Researcher: The target is the bacterial cobalamin biosynthesis protein CbiX: MKAILILAHGSREKETLETLHKVTDMTKVQLPEVLIETAYMEFCDINLEKGLDMLIEKGADDITVVPYFLFEGIHIREDIPGEIKEYLEKHPGIKVTLGNTLGADPRLADVLADRIREAL

The starting binder is this nanobody: EVQLVESGGGVVQPGRSLRLSCAASGFTLSDYIMHWVRQAPGKGLEWIGNIYTDGFTIYNPSLKSLVTISRDDSTNTLYLQMNSLRAEDTAIYYCARADIETGDFDYWGKGTLVTVSS

This is the structural model for those sequences.
Amino acid sequence: MKAILILAHGSREKETLETLHKVTDMTKVQLPEVLIETAYMEFCDINLEKGLDMLIEKGADDITVVPYFLFEGIHIREDIPGEIKEYLEKHPGIKVTLGNTLGADPRLADVLADRIREAL
Amino acid sequence: EVQLVESGGGVVQPGRSLRLSCAASGFTLSDYIMHWVRQAPGKGLEWIGNIYTDGFTIYNPSLKSLVTISRDDSTNTLYLQMNSLRAEDTAIYYCARADIETGDFDYWGKGTLVTVSS
Repeated sequence: MKAILILAHGSREKETLETLHKVTDMTKVQLPEVLIETAYMEFCDINLEKGLDMLIEKGADDITVVPYFLFEGIHIREDIPGEIKEYLEKHPGIKVTLGNTLGADPRLADVLADRIREAL
Repeated sequence: EVQLVESGGGVVQPGRSLRLSCAASGFTLSDYIMHWVRQAPGKGLEWIGNIYTDGFTIYNPSLKSLVTISRDDSTNTLYLQMNSLRAEDTAIYYCARADIETGDFDYWGKGTLVTVSS
């Protein structure tokens, strides 16, 4: 079964996690038949390995990790691929791939323009 | 001890409105993301919507025009306003508290029954 793991940086700040939950909840509303879990690189108990374990427990065997990051920094290029490789060594028969960051999108530009207009 | 107690259920006629309450104790309601869910007879759980600590709400698209979630911080009470009730809205209604990290429900109420009878 196909599943998605949204991977965010994480935070000790409740308000930061709440903002993330708003975005992921709005996303899940758009994709109600997709199995989606959220995991964090840092600061939270549900790390990448635990997030993958949760999806496997729910019957997933083909997981795409979708990073909630604007850019392809060192986490995207090195840390996440390395952790996925280590995970796959322990879990033969499971497919895990890394999806795209948010990148450049007209909708992100629209949000930024709105924030700028509010400041004028 | 964390407790959630729903109230306000009962028998109502189709087309009417009803407001459910969820009294919270053992925690400050406005510090948590709170949810309403329901279970119709013989059916699984259906998510209605939630309210975030700052008052932002997200609703199940199929129910969005019919429901409103609000909160009164002075009484530590969560509300569900339901309008234009239909027979298919007959269900046990629950409030639930979300875990801050996962968004999963860590505490539930016992529910309040709403019966929409023609």

How does it sit, numbering each chain sequentially rather than by an antibody scheme?

Modeller: None of these binders has been made or tested, so structures and binding outcomes alike are predictions. CDR2 lies along a target helix, against E18, H21, K22, D25 and M26, while the binder's framework residues W47 and P61 rest on target V29. CDR3 reaches from target K14 and H21 to Y40 on a strand and C44, D45 and I46 in a loop.

Researcher: Evaluate Y52D in the binder: better, worse or equivalent?

Modeller: A far worse binder, by prediction. This CDR2 tyrosine lies against target E18, H21 and K22 and hydrogen-bonds to D25. With aspartate, no reliable binding arrangement emerges. Losing the ring probably hurts, and a negative charge near target E18 and D25 may add to the cost.

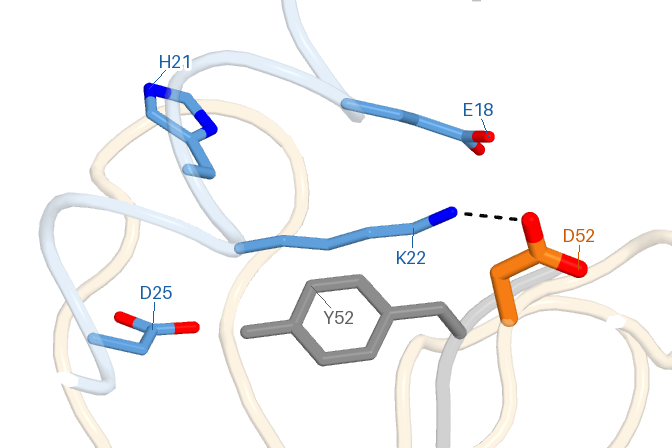
Y52D, with the old side chain in gray, the new one in orange, and target E18, H21, K22 and D25 in blue. In every panel, a dashed line is a polar contact in that particular model; the text counts only contacts that most of the models share.

Researcher: Is Y52N predicted to improve on the starting design?

Modeller: No, it is a large step backward, and again the binder cannot be placed with confidence. Asparagine is neutral, so charge alone cannot explain both results. The likelier common cause is the loss of tyrosine's broad packing surface and its reach to target D25.

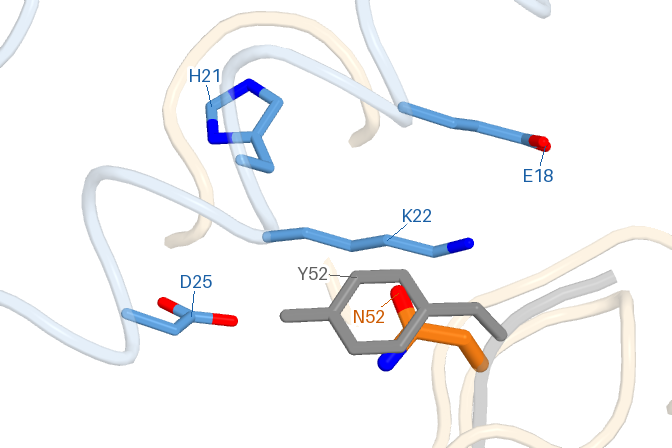
Y52N beside target E18, H21, K22 and D25.

Researcher: How does G103K change affinity?

Modeller: It probably leaves it about unchanged, by prediction. The CDR3 glycine only grazes target H21, whereas lysine packs against it and forms a salt bridge with D25. Binder I100 also gains packing on H21. However, the lysine comes near target K28, and that repulsion may cancel the gains. Glycine stays.

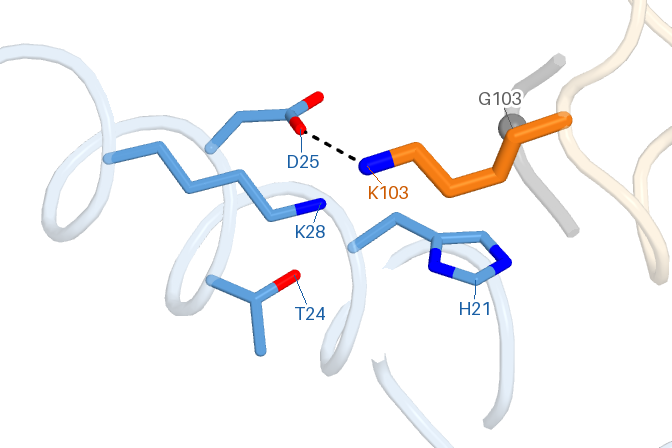
G103K with target H21, T24, D25 and K28.

Researcher: What is the expected outcome of T102S?

Modeller: Improved binding is expected. In CDR3, threonine packs against target I46, while serine, a methyl group smaller, only brushes I46 and H21. No strong new contact explains the gain, though a smaller side chain may let the loop settle more comfortably. This design becomes the current lead.

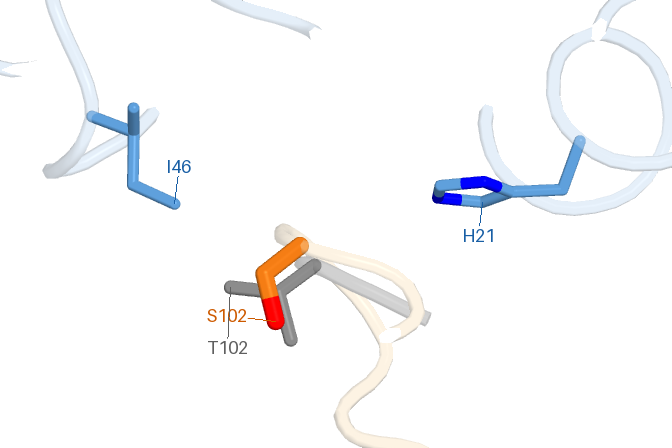
T102S with target H21 and I46.

Researcher: Does adding D31L give a stronger binder than the current lead?

Modeller: No, it is predicted to be equivalent. The CDR1 aspartate makes marginal contact with target K14, and leucine hydrogen-bonds to that residue through its own backbone. Such a bond needs no particular side chain, which may be why leucine offers no advantage. It is not kept.

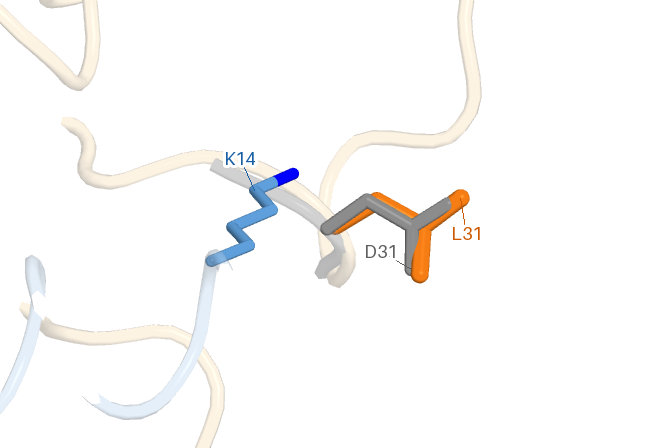
D31L next to target K14.

Researcher: If the binder carried D54S, would binding get stronger?

Modeller: No, it is predicted to weaken sharply. The CDR2 aspartate forms a salt bridge with target K22, and the serine design has no dependable pose. Serine cannot supply the negative charge, which suggests that this pairing helps anchor CDR2 on the helix.

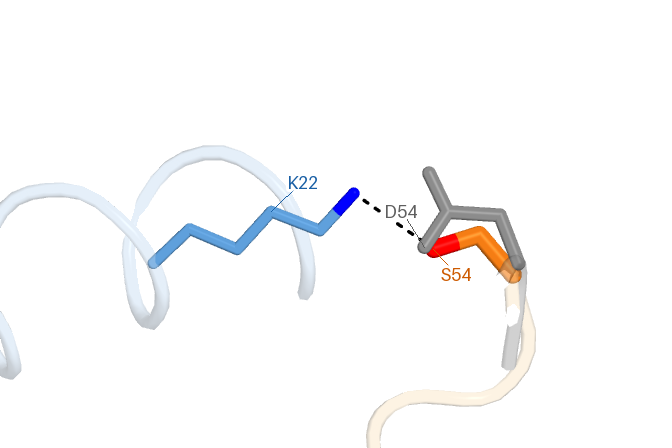
D54S next to target K22.

Researcher: How does T53S rate: better, worse or equivalent?

Modeller: Better, in the predictions. This CDR2 threonine hydrogen-bonds to target E18 through both backbone and side chain, and also packs against it. Serine keeps the bonds and gives up the packing. The hydroxyl seems to be the useful part, and the methyl may hinder its fit. The current lead is now T53S+T102S.

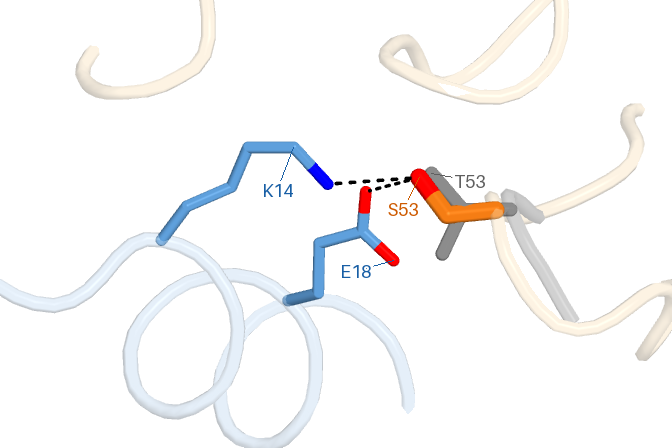
T53S with target K14 and E18.

Researcher: Would I58L be an improvement on the current lead?

Modeller: No, predicted binding is roughly equal. Isoleucine in CDR2 rests against target D25 and M26; leucine keeps both and also reaches V29. Either hydrophobic shape appears adequate for this stretch of helix, and isoleucine stays.

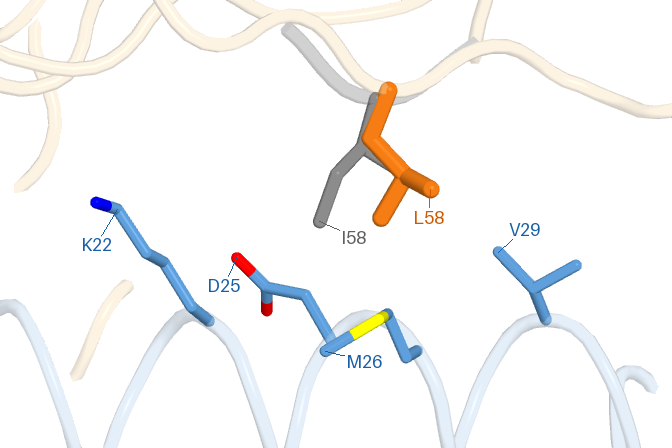
I58L with target K22, D25, M26 and V29.

Researcher: What does D31Y do to affinity?

Modeller: Computed affinity stays about the same. In the current lead, binder D31 already makes a backbone hydrogen bond to target K14. Tyrosine trades that for packing against the lysine, apparently an even exchange, so aspartate is retained.

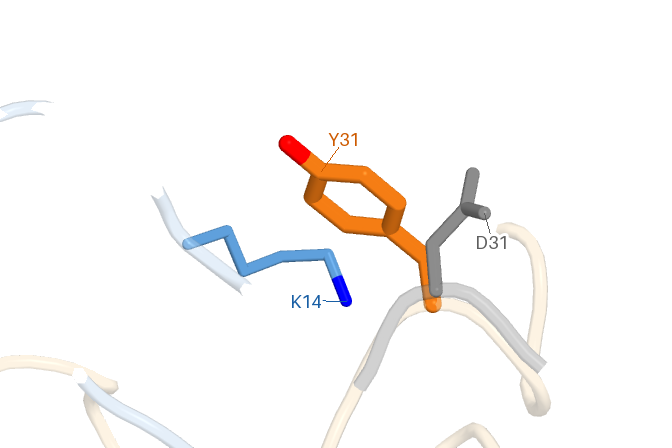
D31Y next to target K14.

Researcher: What binding outcome should we expect from S102N?

Modeller: Diminished binding is predicted. Asparagine replaces serine's light touch on target H21 and I46 with packing on I46. Elsewhere, binder F56 gains contact with target M26, and binder D104 is no longer close to the like charge of target E37. Those changes look helpful and do not explain the loss. Still, threonine and asparagine both press on I46 and both trail serine, suggesting that small size suits this position.

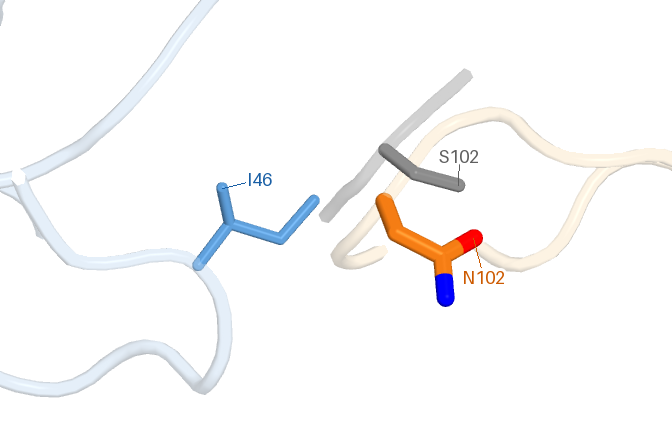
S102N next to target I46.

Researcher: Is the E101D design a stronger binder than the current lead?

Modeller: No, it is modelled as far weaker. This CDR3 glutamate hydrogen-bonds through its backbone to target H21 and Y40, packs against C44 and D45, and hydrogen-bonds to the backbone of D45 and I46. Aspartate retains only the unfavorable closeness to the charge of D45. Being one methylene shorter, it probably cannot reach the target loop's backbone while CDR3 stays seated.

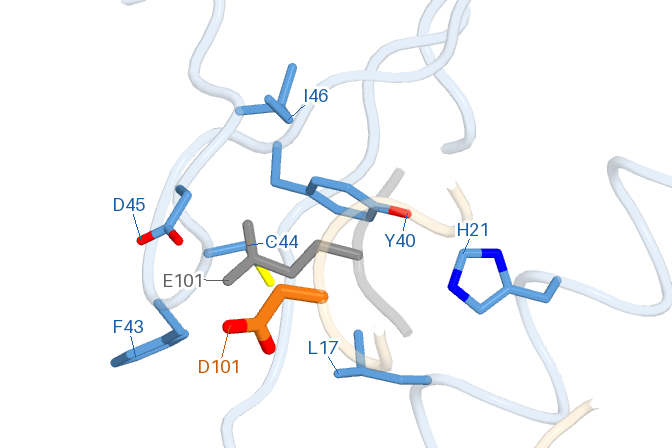
E101D with target H21, Y40, C44, D45 and I46 among the surrounding residues.

Researcher: Would I33L strengthen binding?

Modeller: No, it is expected to weaken it instead. The CDR1 isoleucine lies against target E18, while leucine finds no consistent contact. Binder I100 also shifts its packing from target K14 to E18 and H21. Isoleucine's branching close to the backbone may fill this space better, so it stays.

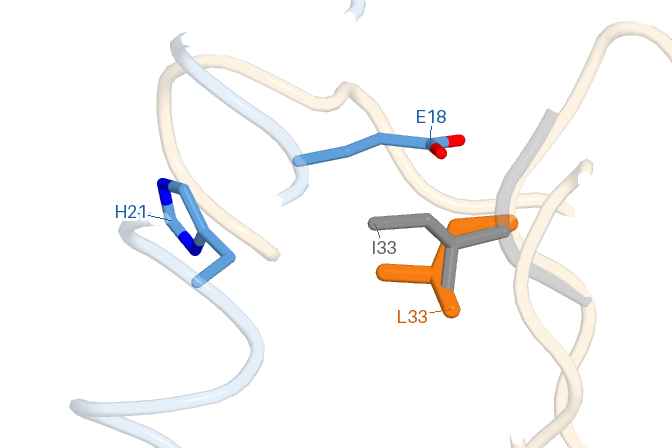
I33L with target E18 and H21.

Researcher: Evaluate Y52K against the current lead.

Modeller: A much worse binder, by prediction. Here the tyrosine packs against target H21 and K22 and hydrogen-bonds to D25 and the backbone of H21. Lysine could in principle pair with D25, but it yields no trustworthy pose. A flexible, charged chain seems a poor substitute for the rigid ring.

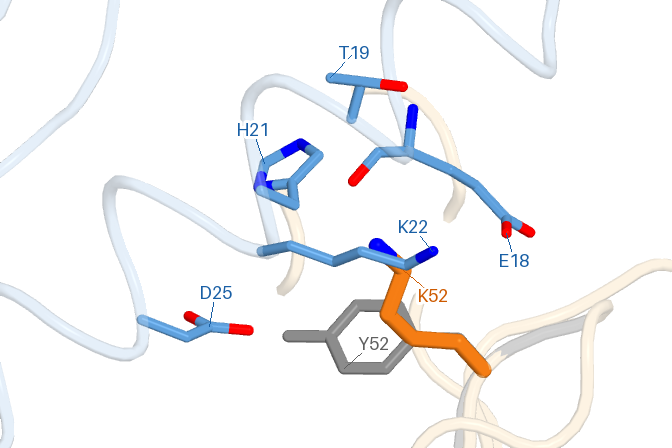
Y52K laid onto the earlier design's pose, with target E18, T19, H21, K22 and D25.

Researcher: And is Y52S predicted to be an improvement?

Modeller: No, a step backward, though milder than the other mutations here. Serine keeps contact with target K22 but loses the hydrogen bonds and the packing on H21, while binder F56 gains contact with target M26. A small neutral residue may be easier to accommodate, yet it cannot do the tyrosine's work.

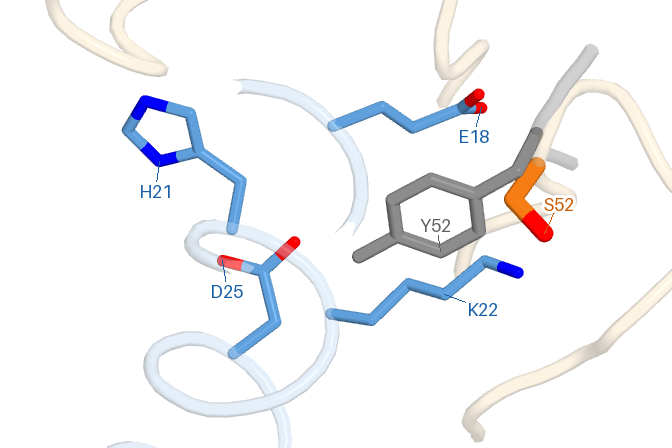
Y52S beside target E18, H21, K22 and D25.

Researcher: How does D104H affect affinity?

Modeller: It raises the predicted affinity. The CDR3 aspartate sits near E37 on a target strand, putting negative charges together. Histidine hydrogen-bonds to E37 instead. Relief of repulsion and the new bond may both contribute, and this comparison cannot separate them. The current lead becomes T53S+T102S+D104H.

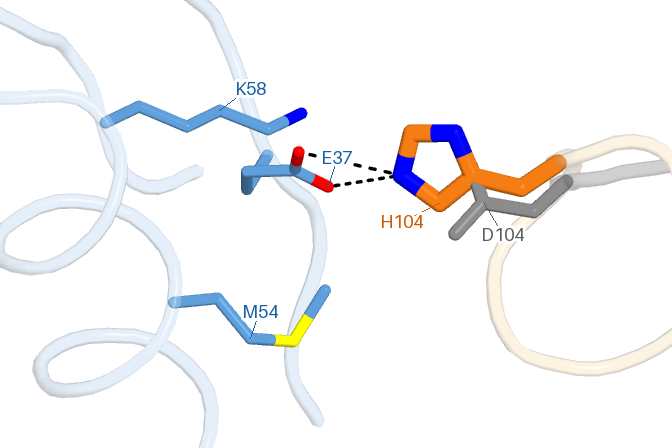
D104H with target E37, M54 and K58.

Researcher: What is the expected result of F56Y?

Modeller: Essentially unchanged binding is expected. Either ring at this CDR2 position lies against target K22, and the added hydroxyl gains no bond to the target. Binder Y52 loses its hydrogen bond to the backbone of target H21, with little apparent net cost. Phenylalanine stays.

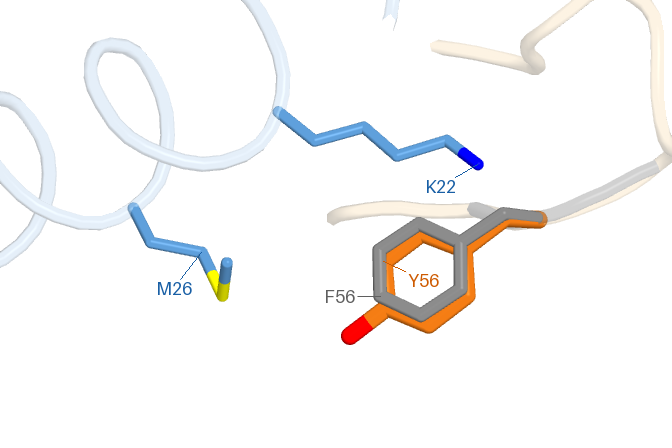
F56Y with target K22 and M26.

Researcher: Which design comes out best overall?

Modeller: T53S+T102S+D104H, which is predicted to bind far better than the start and has a confidently modelled interface. Its sequence is: EVQLVESGGGVVQPGRSLRLSCAASGFTLSDYIMHWVRQAPGKGLEWIGNIYSDGFTIYNPSLKSLVTISRDDSTNTLYLQMNSLRAEDTAIYYCARADIESGHFDYWGKGTLVTVSS

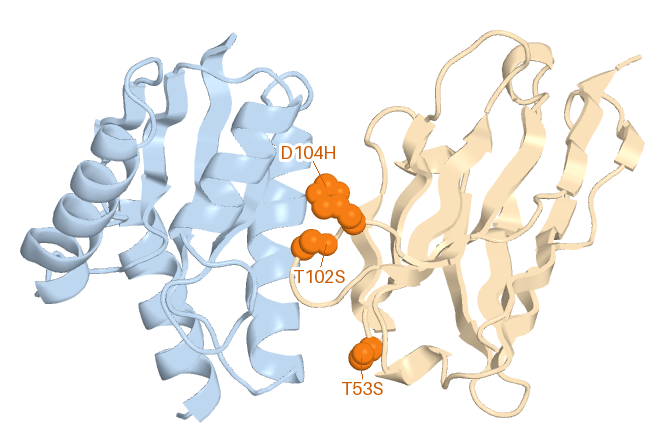
The whole final complex, with the target in pale blue, the binder in pale orange, and the T53S, T102S and D104H side chains as orange spheres.

Researcher: What does this target want from a binder?

Modeller: The predictions favor an interface carried by binder Y52, D54 and E101. That means a tyrosine lying on the target helix and bonding to D25, a negative charge facing target K22, and a glutamate long enough to reach the backbone of target D45 and I46. Binder I33 supports them by fitting against target E18 and H21.

Around that core, they favor serine at binder position 53, where the hydroxyl bonds to target E18, and at 102, where little bulk seems best. At 104 they prefer a hydrogen-bond partner for target E37, here histidine, to an acid. Binder positions 31, 56, 58 and 103 tolerate the mutations tried without benefiting, so extra contacts alone are a poor guide. The predictions argue against replacing the ring at 52, removing the charge at 54 or enlarging the serine at 102, and against assuming that swaps as conservative as E101D or I33L are harmless.